Substitutions in a nanobody against a DUF4176 domain-containing protein

Our target is a DUF4176 domain-containing protein from Lactobacillales: MLPIGSIVFLQEGSQKLMIISRSVVVEEQGRNVLFDYSASLYPLGINPERTYYFNKENIDKVIFEGYKDEEEERFQELYEQWLEDEGSRYPKGKVVGKDK

The starting nanobody, numbered sequentially along its chain, is: EVQLVESGGGLVQPGGSLTLSCAASDFTLRYRNLAWYRQAPGKKRELVAGIDTEGRTNYADSVKGRFTISRDNAKNSVYLQMNSLRAEDTAVYYCAARNGFVVTPSGGPLYWGQGTLVTVSS

Modelled complex:
Amino acid sequence: MLPIGSIVFLQEGSQKLMIISRSVVVEEQGRNVLFDYSASLYPLGINPERTYYFNKENIDKVIFEGYKDEEEERFQELYEQWLEDEGSRYPKGKVVGKDK
Amino acid sequence: EVQLVESGGGLVQPGGSLTLSCAASDFTLRYRNLAWYRQAPGKKRELVAGIDTEGRTNYADSVKGRFTISRDNAKNSVYLQMNSLRAEDTAVYYCAARNGFVVTPSGGPLYWGQGTLVTVSS
């Protein structure tokens, strides 16, 4: 899992995105879905109307890996436990491509 | 069905002690930031103490040094130890939980218990 502040490109995108959240539940069409990440456009920053939601498999390239310390490591361990215990109940969110 | 159930309230003399408990069902507290709030008659509900998923605590100034929040993830419970109770501590006490790992665009729901009454009186 990438730390917050990581900068990435998506497989179908040309813009740099900065990761702002992990473990994101979004309501789509009356149901809750889980994304691995939410991000903002780099370098513009947070804009609630332009938040990007995606999963690890949607990442093409990691430009910069964000700050990671012992606190981040403990967060990732507890998140993995949560994912096994409760997070599997959410359907995985999907990034919709143009051809689909 | 998510339920938070407080217990341990009651009548106590000034200077006395009580321990409040909150147990969860169908809801795993380990993954949540937890808090105790209180509401006295005619007053707004106020934060008393909070504890995050890392065990970091915070307290209202009015209770610092007298109250201690703790969590027991194995028992799926959160506690408030209240010492040196005063008349102004009289209130309905609520436990509350919010997701500590799940982010929503709206900040996610805050789950509440039903409350337990604490009365500090001679």

All structures and outcomes here are computed predictions, plausible but unverified by measurement.

Binding-wise, the Thr28→Lys + Val102→His variant is predicted to improve on the start. In the binder's CDR1, Thr28 only grazes target Glu86, whereas Lys28 makes a backbone hydrogen bond to it and a salt bridge to neighboring Asp85. In CDR3, His102 keeps valine's packing against target Val25 and Trp82 and adds hydrogen bonds to Ser23. Either could explain the gain, and this variant becomes our reference, the design we build on and compare against.

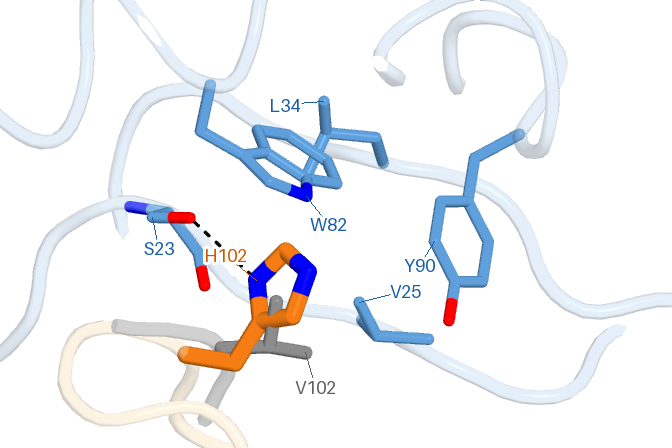
Val102→His near target Ser23, Val25 and Trp82, with the old side chain gray, the new one orange and target residues blue. These views use one predicted model apiece and draw its polar contacts as dashes; some don't hold up in repeat predictions, and the text doesn't count them.

For Asp26→Val + Phe101→Arg, the predicted effect on binding is strongly unfavorable. Asp26 makes a backbone hydrogen bond to target Arg89, and Phe101 rests among target Phe75, Leu78, Tyr79 and Trp82. The variant cannot be placed reliably, though a charge would plausibly be costly in such hydrophobic surroundings.

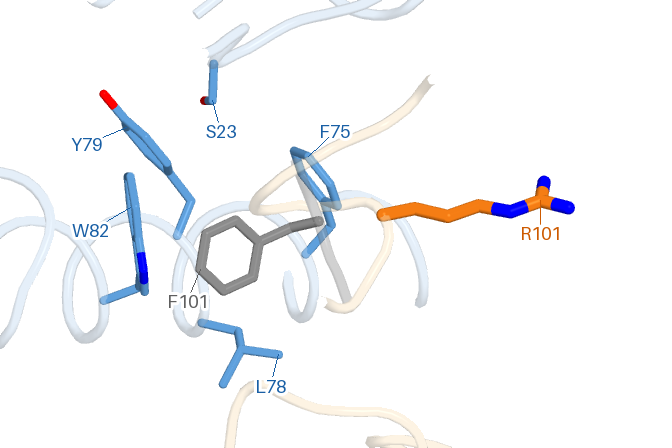
Phe101→Arg with target Phe75, Leu78, Tyr79 and Trp82.

Now we look at Thr53→Tyr + Gly100→Ile, and the prediction is enhanced binding. In CDR2, threonine reaches only target Leu78, while the tyrosine ring also covers Phe75. Ile100 brushes the same pair, where glycine has no lasting contact. Fuller coverage of this hydrophobic helix face probably helps, and both substitutions join the reference.

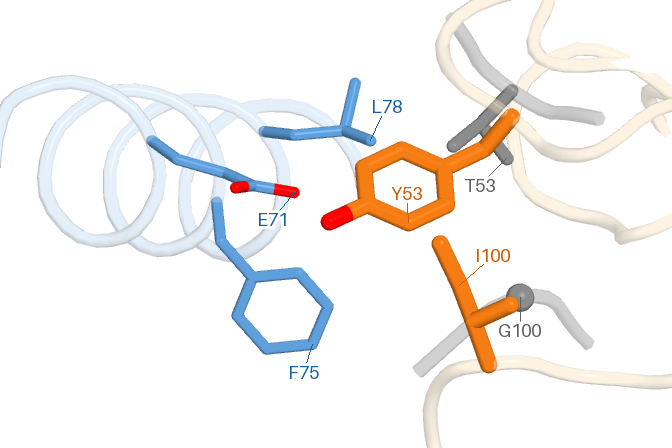
Thr53→Tyr + Gly100→Ile with target Glu71, Phe75 and Leu78.

From what the model says, Tyr31→Asn + His102→Phe likely diminishes binding. Tyr31 lies across target Leu78, Gln81, Trp82 and Asp85, hydrogen-bonding as well as packing, but the smaller asparagine retains only Trp82. Phe102 loses histidine's contacts with target Ser23 and Leu34, and binder Lys28 loses its salt bridge, so the cost may be shared.

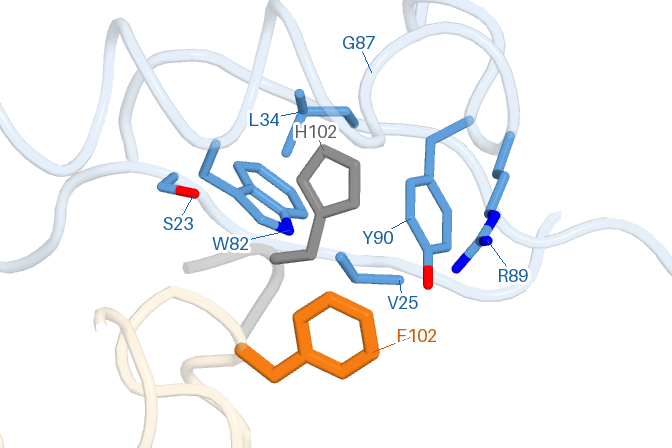
His102→Phe with target Ser23, Val25, Leu34, Trp82 and Tyr90.

Phe27→Tyr + Glu54→Gly appears to improve predicted binding. Phe27 hardly reaches target Glu86, whereas Tyr27 lies against Glu86 and Arg89 and hydrogen-bonds to the latter. Glycine gives up Glu54's salt bridge to target Arg74, but also removes a negative charge near target Glu71, which may compensate. Both substitutions are carried into the reference.

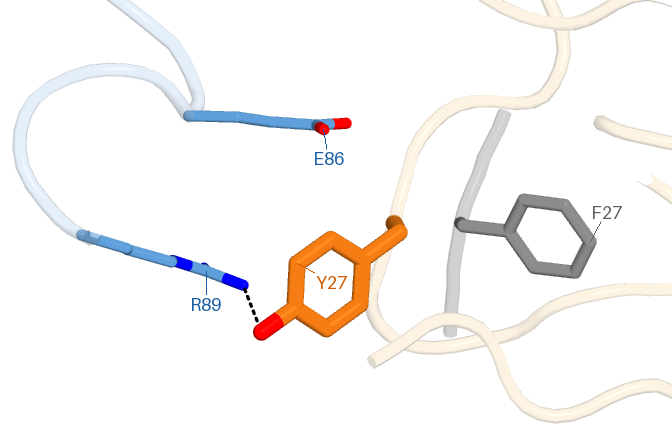
Phe27→Tyr with target Glu86 and Arg89.

Benchmarked against the reference, Phe101→Ser + Val103→Thr ranks far lower for predicted binding. Serine only skims the hydrophobic pocket that phenylalanine fills. Val103 pairs its backbone with target Ser23 and Val25, much as adjacent strands do, and threonine loses that pairing despite its similar shape.

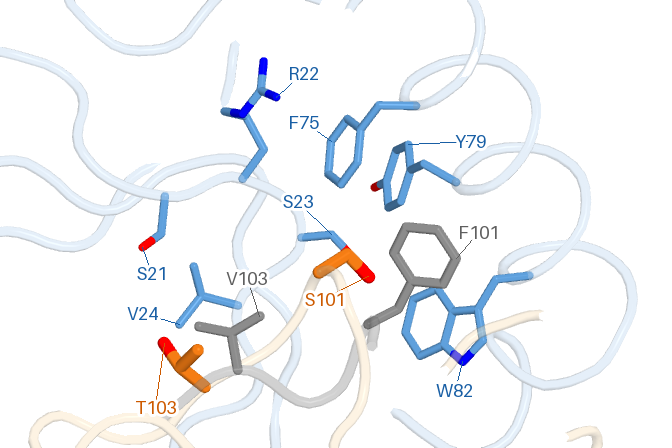
Phe101→Ser + Val103→Thr with target Ser23, Val24, Phe75, Tyr79 and Trp82.

In terms of binding, Phe101→Ser + Val103→Trp is predicted to be severely impaired. Ser101 has no stable contact, Trp103 loses the backbone pairing, and the binder shifts, with its His102 leaving target Val25 and Tyr90. Extra bulk at 103 apparently cannot replace the ring at 101.

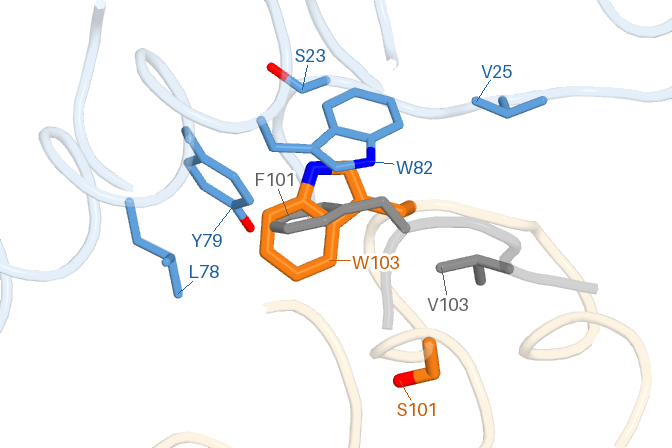
Phe101→Ser + Val103→Trp near target Ser23, Val25 and Trp82, with the old binder laid onto the new pose.

The computed effect of Arg32→Tyr + Ile100→Leu on binding is unfavorable. Arg32 forms a salt bridge with target Glu86, while neutral tyrosine finds no steady partner. Leu100, like isoleucine, just brushes target Phe75 and Leu78, so the lost charge pair is the likelier cause, although it is not tested alone.

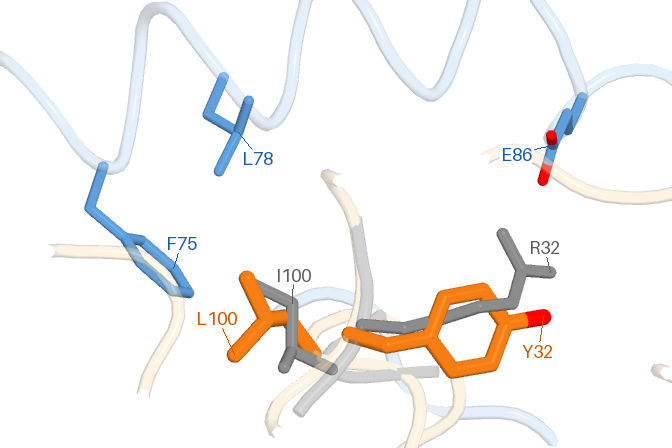
Arg32→Tyr + Ile100→Leu with target Phe75, Leu78 and Glu86.

Turning to Phe101→Tyr + Val103→Ile, the prediction is greatly reduced binding. Tyr101 keeps the hydrophobic packing and hydrogen-bonds to the backbone of target Phe75 and Tyr79, but lets go of Ser23. Ile103 preserves the backbone pairing, while binder His102 loses its hydrogen bond to target Tyr90. These modest changes do not explain so large a drop.

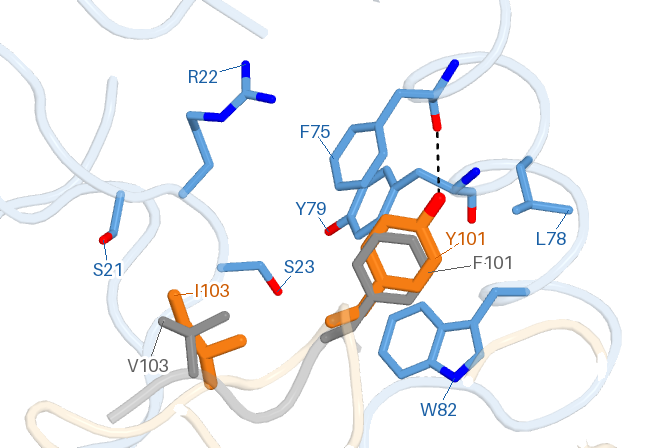
Phe101→Tyr + Val103→Ile with target Ser23, Phe75, Leu78, Tyr79 and Trp82.

According to the model, Tyr31→Leu + Tyr53→Leu likely weakens binding sharply. Between them, these two binder rings cover the target's helical surface from Phe75 to Asp85. No trustworthy pose emerges for the variant, so we can only infer that leucine, shorter and without a hydroxyl, is a poor replacement at one or both sites.

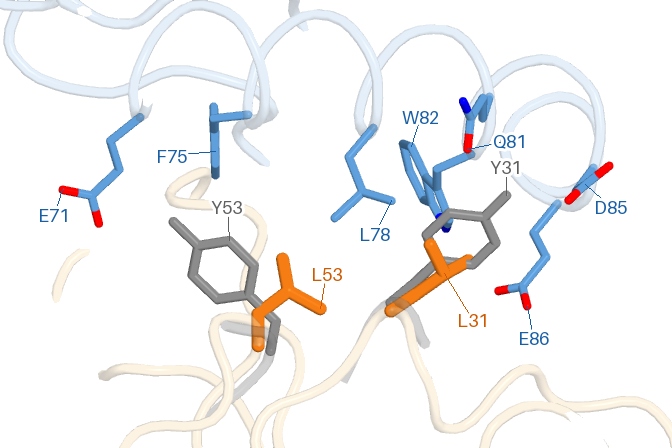
Tyr31→Leu + Tyr53→Leu laid onto the earlier design's pose, near target Phe75, Leu78, Trp82 and Asp85.

Phe101→Pro + His102→Val appears to impair predicted binding severely. Proline still touches target Leu78, Tyr79 and Trp82, but both it and binder Tyr53 lose the packing against target Phe75. Val102 contacts target Val25 and Trp82 without histidine's hold on Tyr90. Uncovering these two aromatic residues may account for the decline.

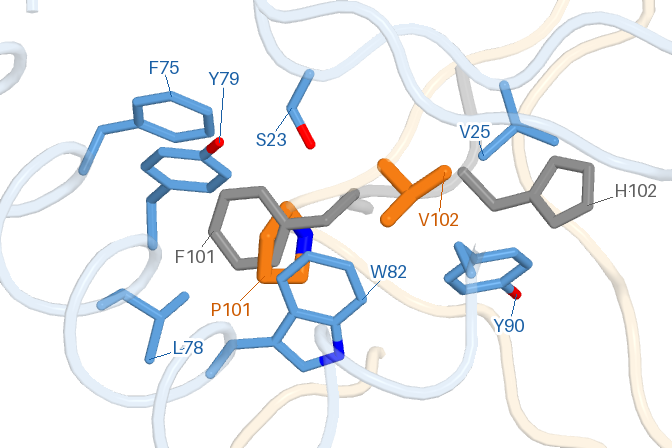
Phe101→Pro + His102→Val with target Val25, Phe75, Trp82 and Tyr90.

Set against the reference, Tyr27→Glu + Arg30→Val ranks lower for modeled binding. Glu27 trades tyrosine's packing for a salt bridge to target Arg89, but brings its charge close to target Glu86, which may cancel the benefit. Val30 loses arginine's hydrogen bond to target Gln81 and merely grazes Leu78.

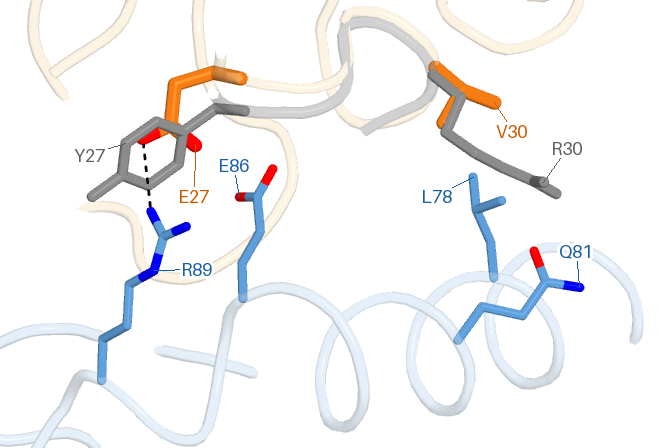
Tyr27→Glu + Arg30→Val with target Leu78, Gln81, Glu86 and Arg89.

Binding-wise, Tyr53→Trp + Phe101→Met is expected to be impaired. Trp53 keeps target Phe75 but exchanges Leu78 for Glu71 and Arg74. Met101 retains all of phenylalanine's partners, so the contacts give no clear explanation, though a flexible chain may fill the pocket less snugly than a ring.

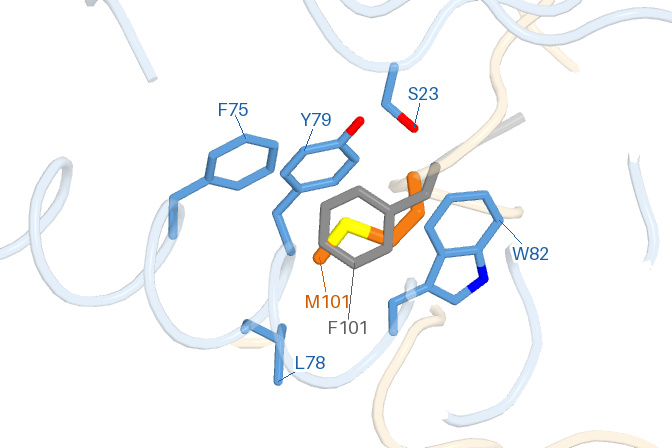
Phe101→Met with target Ser23, Phe75, Leu78, Tyr79 and Trp82.

For Tyr53→Phe + Phe101→Trp, the modeled effect on binding is strongly unfavorable. Phe53 keeps target Leu78 but loses Phe75. Trp101 still occupies the pocket, yet both it and binder Val103 lose their backbone hydrogen bonds to target Ser23. The larger ring may be nudging CDR3 out of alignment.

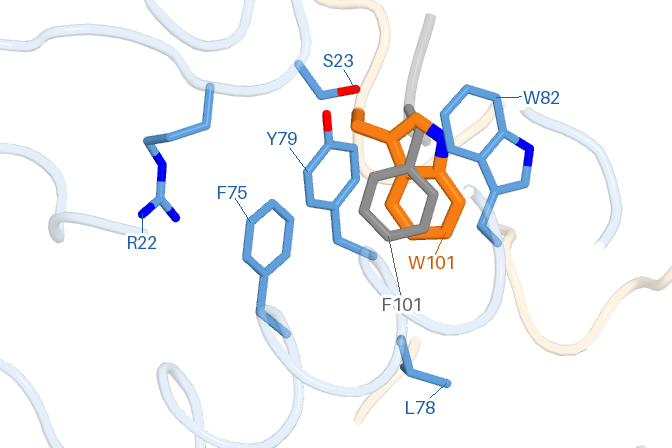
Phe101→Trp with target Ser23, Phe75, Leu78, Tyr79 and Trp82.

Next we look at Tyr31→Phe + Val103→Leu, where the prediction is much weaker binding. Phe31 preserves the ring's packing but loses the hydrogen bonds to target Asp85 and to the backbone of Gln81 and Trp82. Leu103 stays backbone-paired, though it no longer rests against target Ser23. The tyrosine hydroxyl may matter, but we cannot separate the two effects.

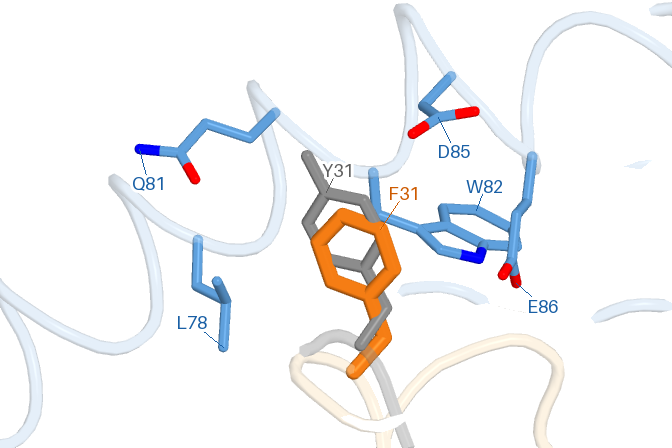
Tyr31→Phe with target Leu78, Gln81, Trp82, Asp85 and Glu86.

The model suggests that Arg32→Asn + Asn99→Leu greatly diminishes binding. Leu99 settles against target Trp82 and Tyr90, which asparagine only skims, but Asn32 loses the salt bridge to target Glu86. Binder Phe101 and His102 also lose their hydrogen bonds to target Ser23 and Tyr90, respectively, so the new packing seems too little to compensate.

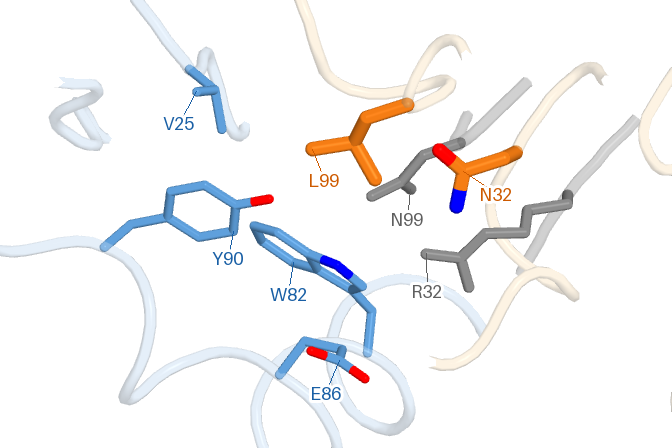
Arg32→Asn + Asn99→Leu with target Val25, Trp82, Glu86 and Tyr90.

Arg32→Thr + Phe101→Tyr appears to impair predicted binding. Tyr101 keeps phenylalanine's contacts, this time including target Ser23, and again hydrogen-bonds to the helix backbone. Target Glu86, however, loses both its salt bridge to binder position 32 and its hydrogen bond to the backbone of binder Lys28, which plausibly outweighs the additions.

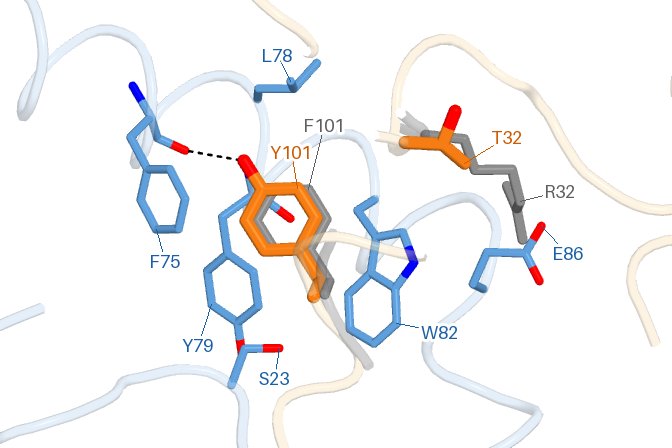
Arg32→Thr + Phe101→Tyr with target Ser23, Phe75, Tyr79 and Glu86.

The best design overall therefore carries Phe27→Tyr + Thr28→Lys + Thr53→Tyr + Glu54→Gly + Gly100→Ile + Val102→His. It ranks far above the start for predicted binding, with moderate confidence in its modeled interface.

Its sequence is: EVQLVESGGGLVQPGGSLTLSCAASDYKLRYRNLAWYRQAPGKKRELVAGIDYGGRTNYADSVKGRFTISRDNAKNSVYLQMNSLRAEDTAVYYCAARNIFHVTPSGGPLYWGQGTLVTVSS

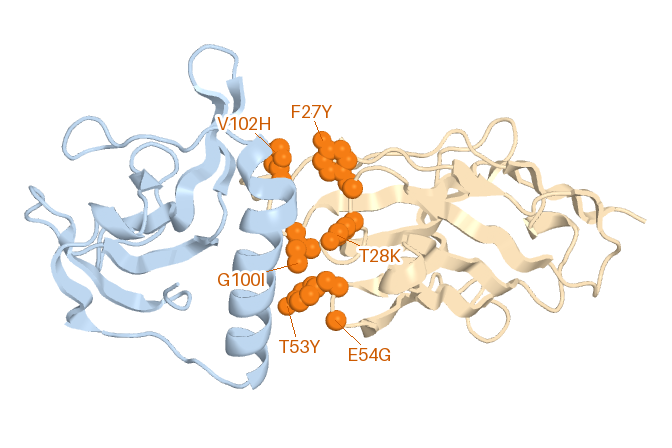
The whole final complex, with the target pale blue, the binder pale orange and side chains that differ from the start as orange spheres.

So what does this target want? Because the substitutions come in pairs, individual preferences are inferences. In CDR3, the predictions favor Phe101 in the pocket of target Phe75, Leu78, Tyr79 and Trp82, His102 against target Val25 and Tyr90, and a compact Val103 pairing with the target backbone at Ser23 and Val25. They favor tyrosines at binder positions 27, 31 and 53, all supplying broad packing and the first two adding hydrogen bonds, with hydrophobic Ile100 lightly touching the same patch as Tyr53. Around these, they favor positive side chains, with binder Lys28, Arg32 and Arg56 meeting target Asp85, Glu86 and Glu71, respectively.

The predictions argue against shrinking, enlarging or adding polarity to binder position 101, disturbing the CDR3 backbone pairing, removing the binder's Tyr31 hydroxyl or Arg32 charge, and placing acidic side chains beside target Glu71 or Glu86.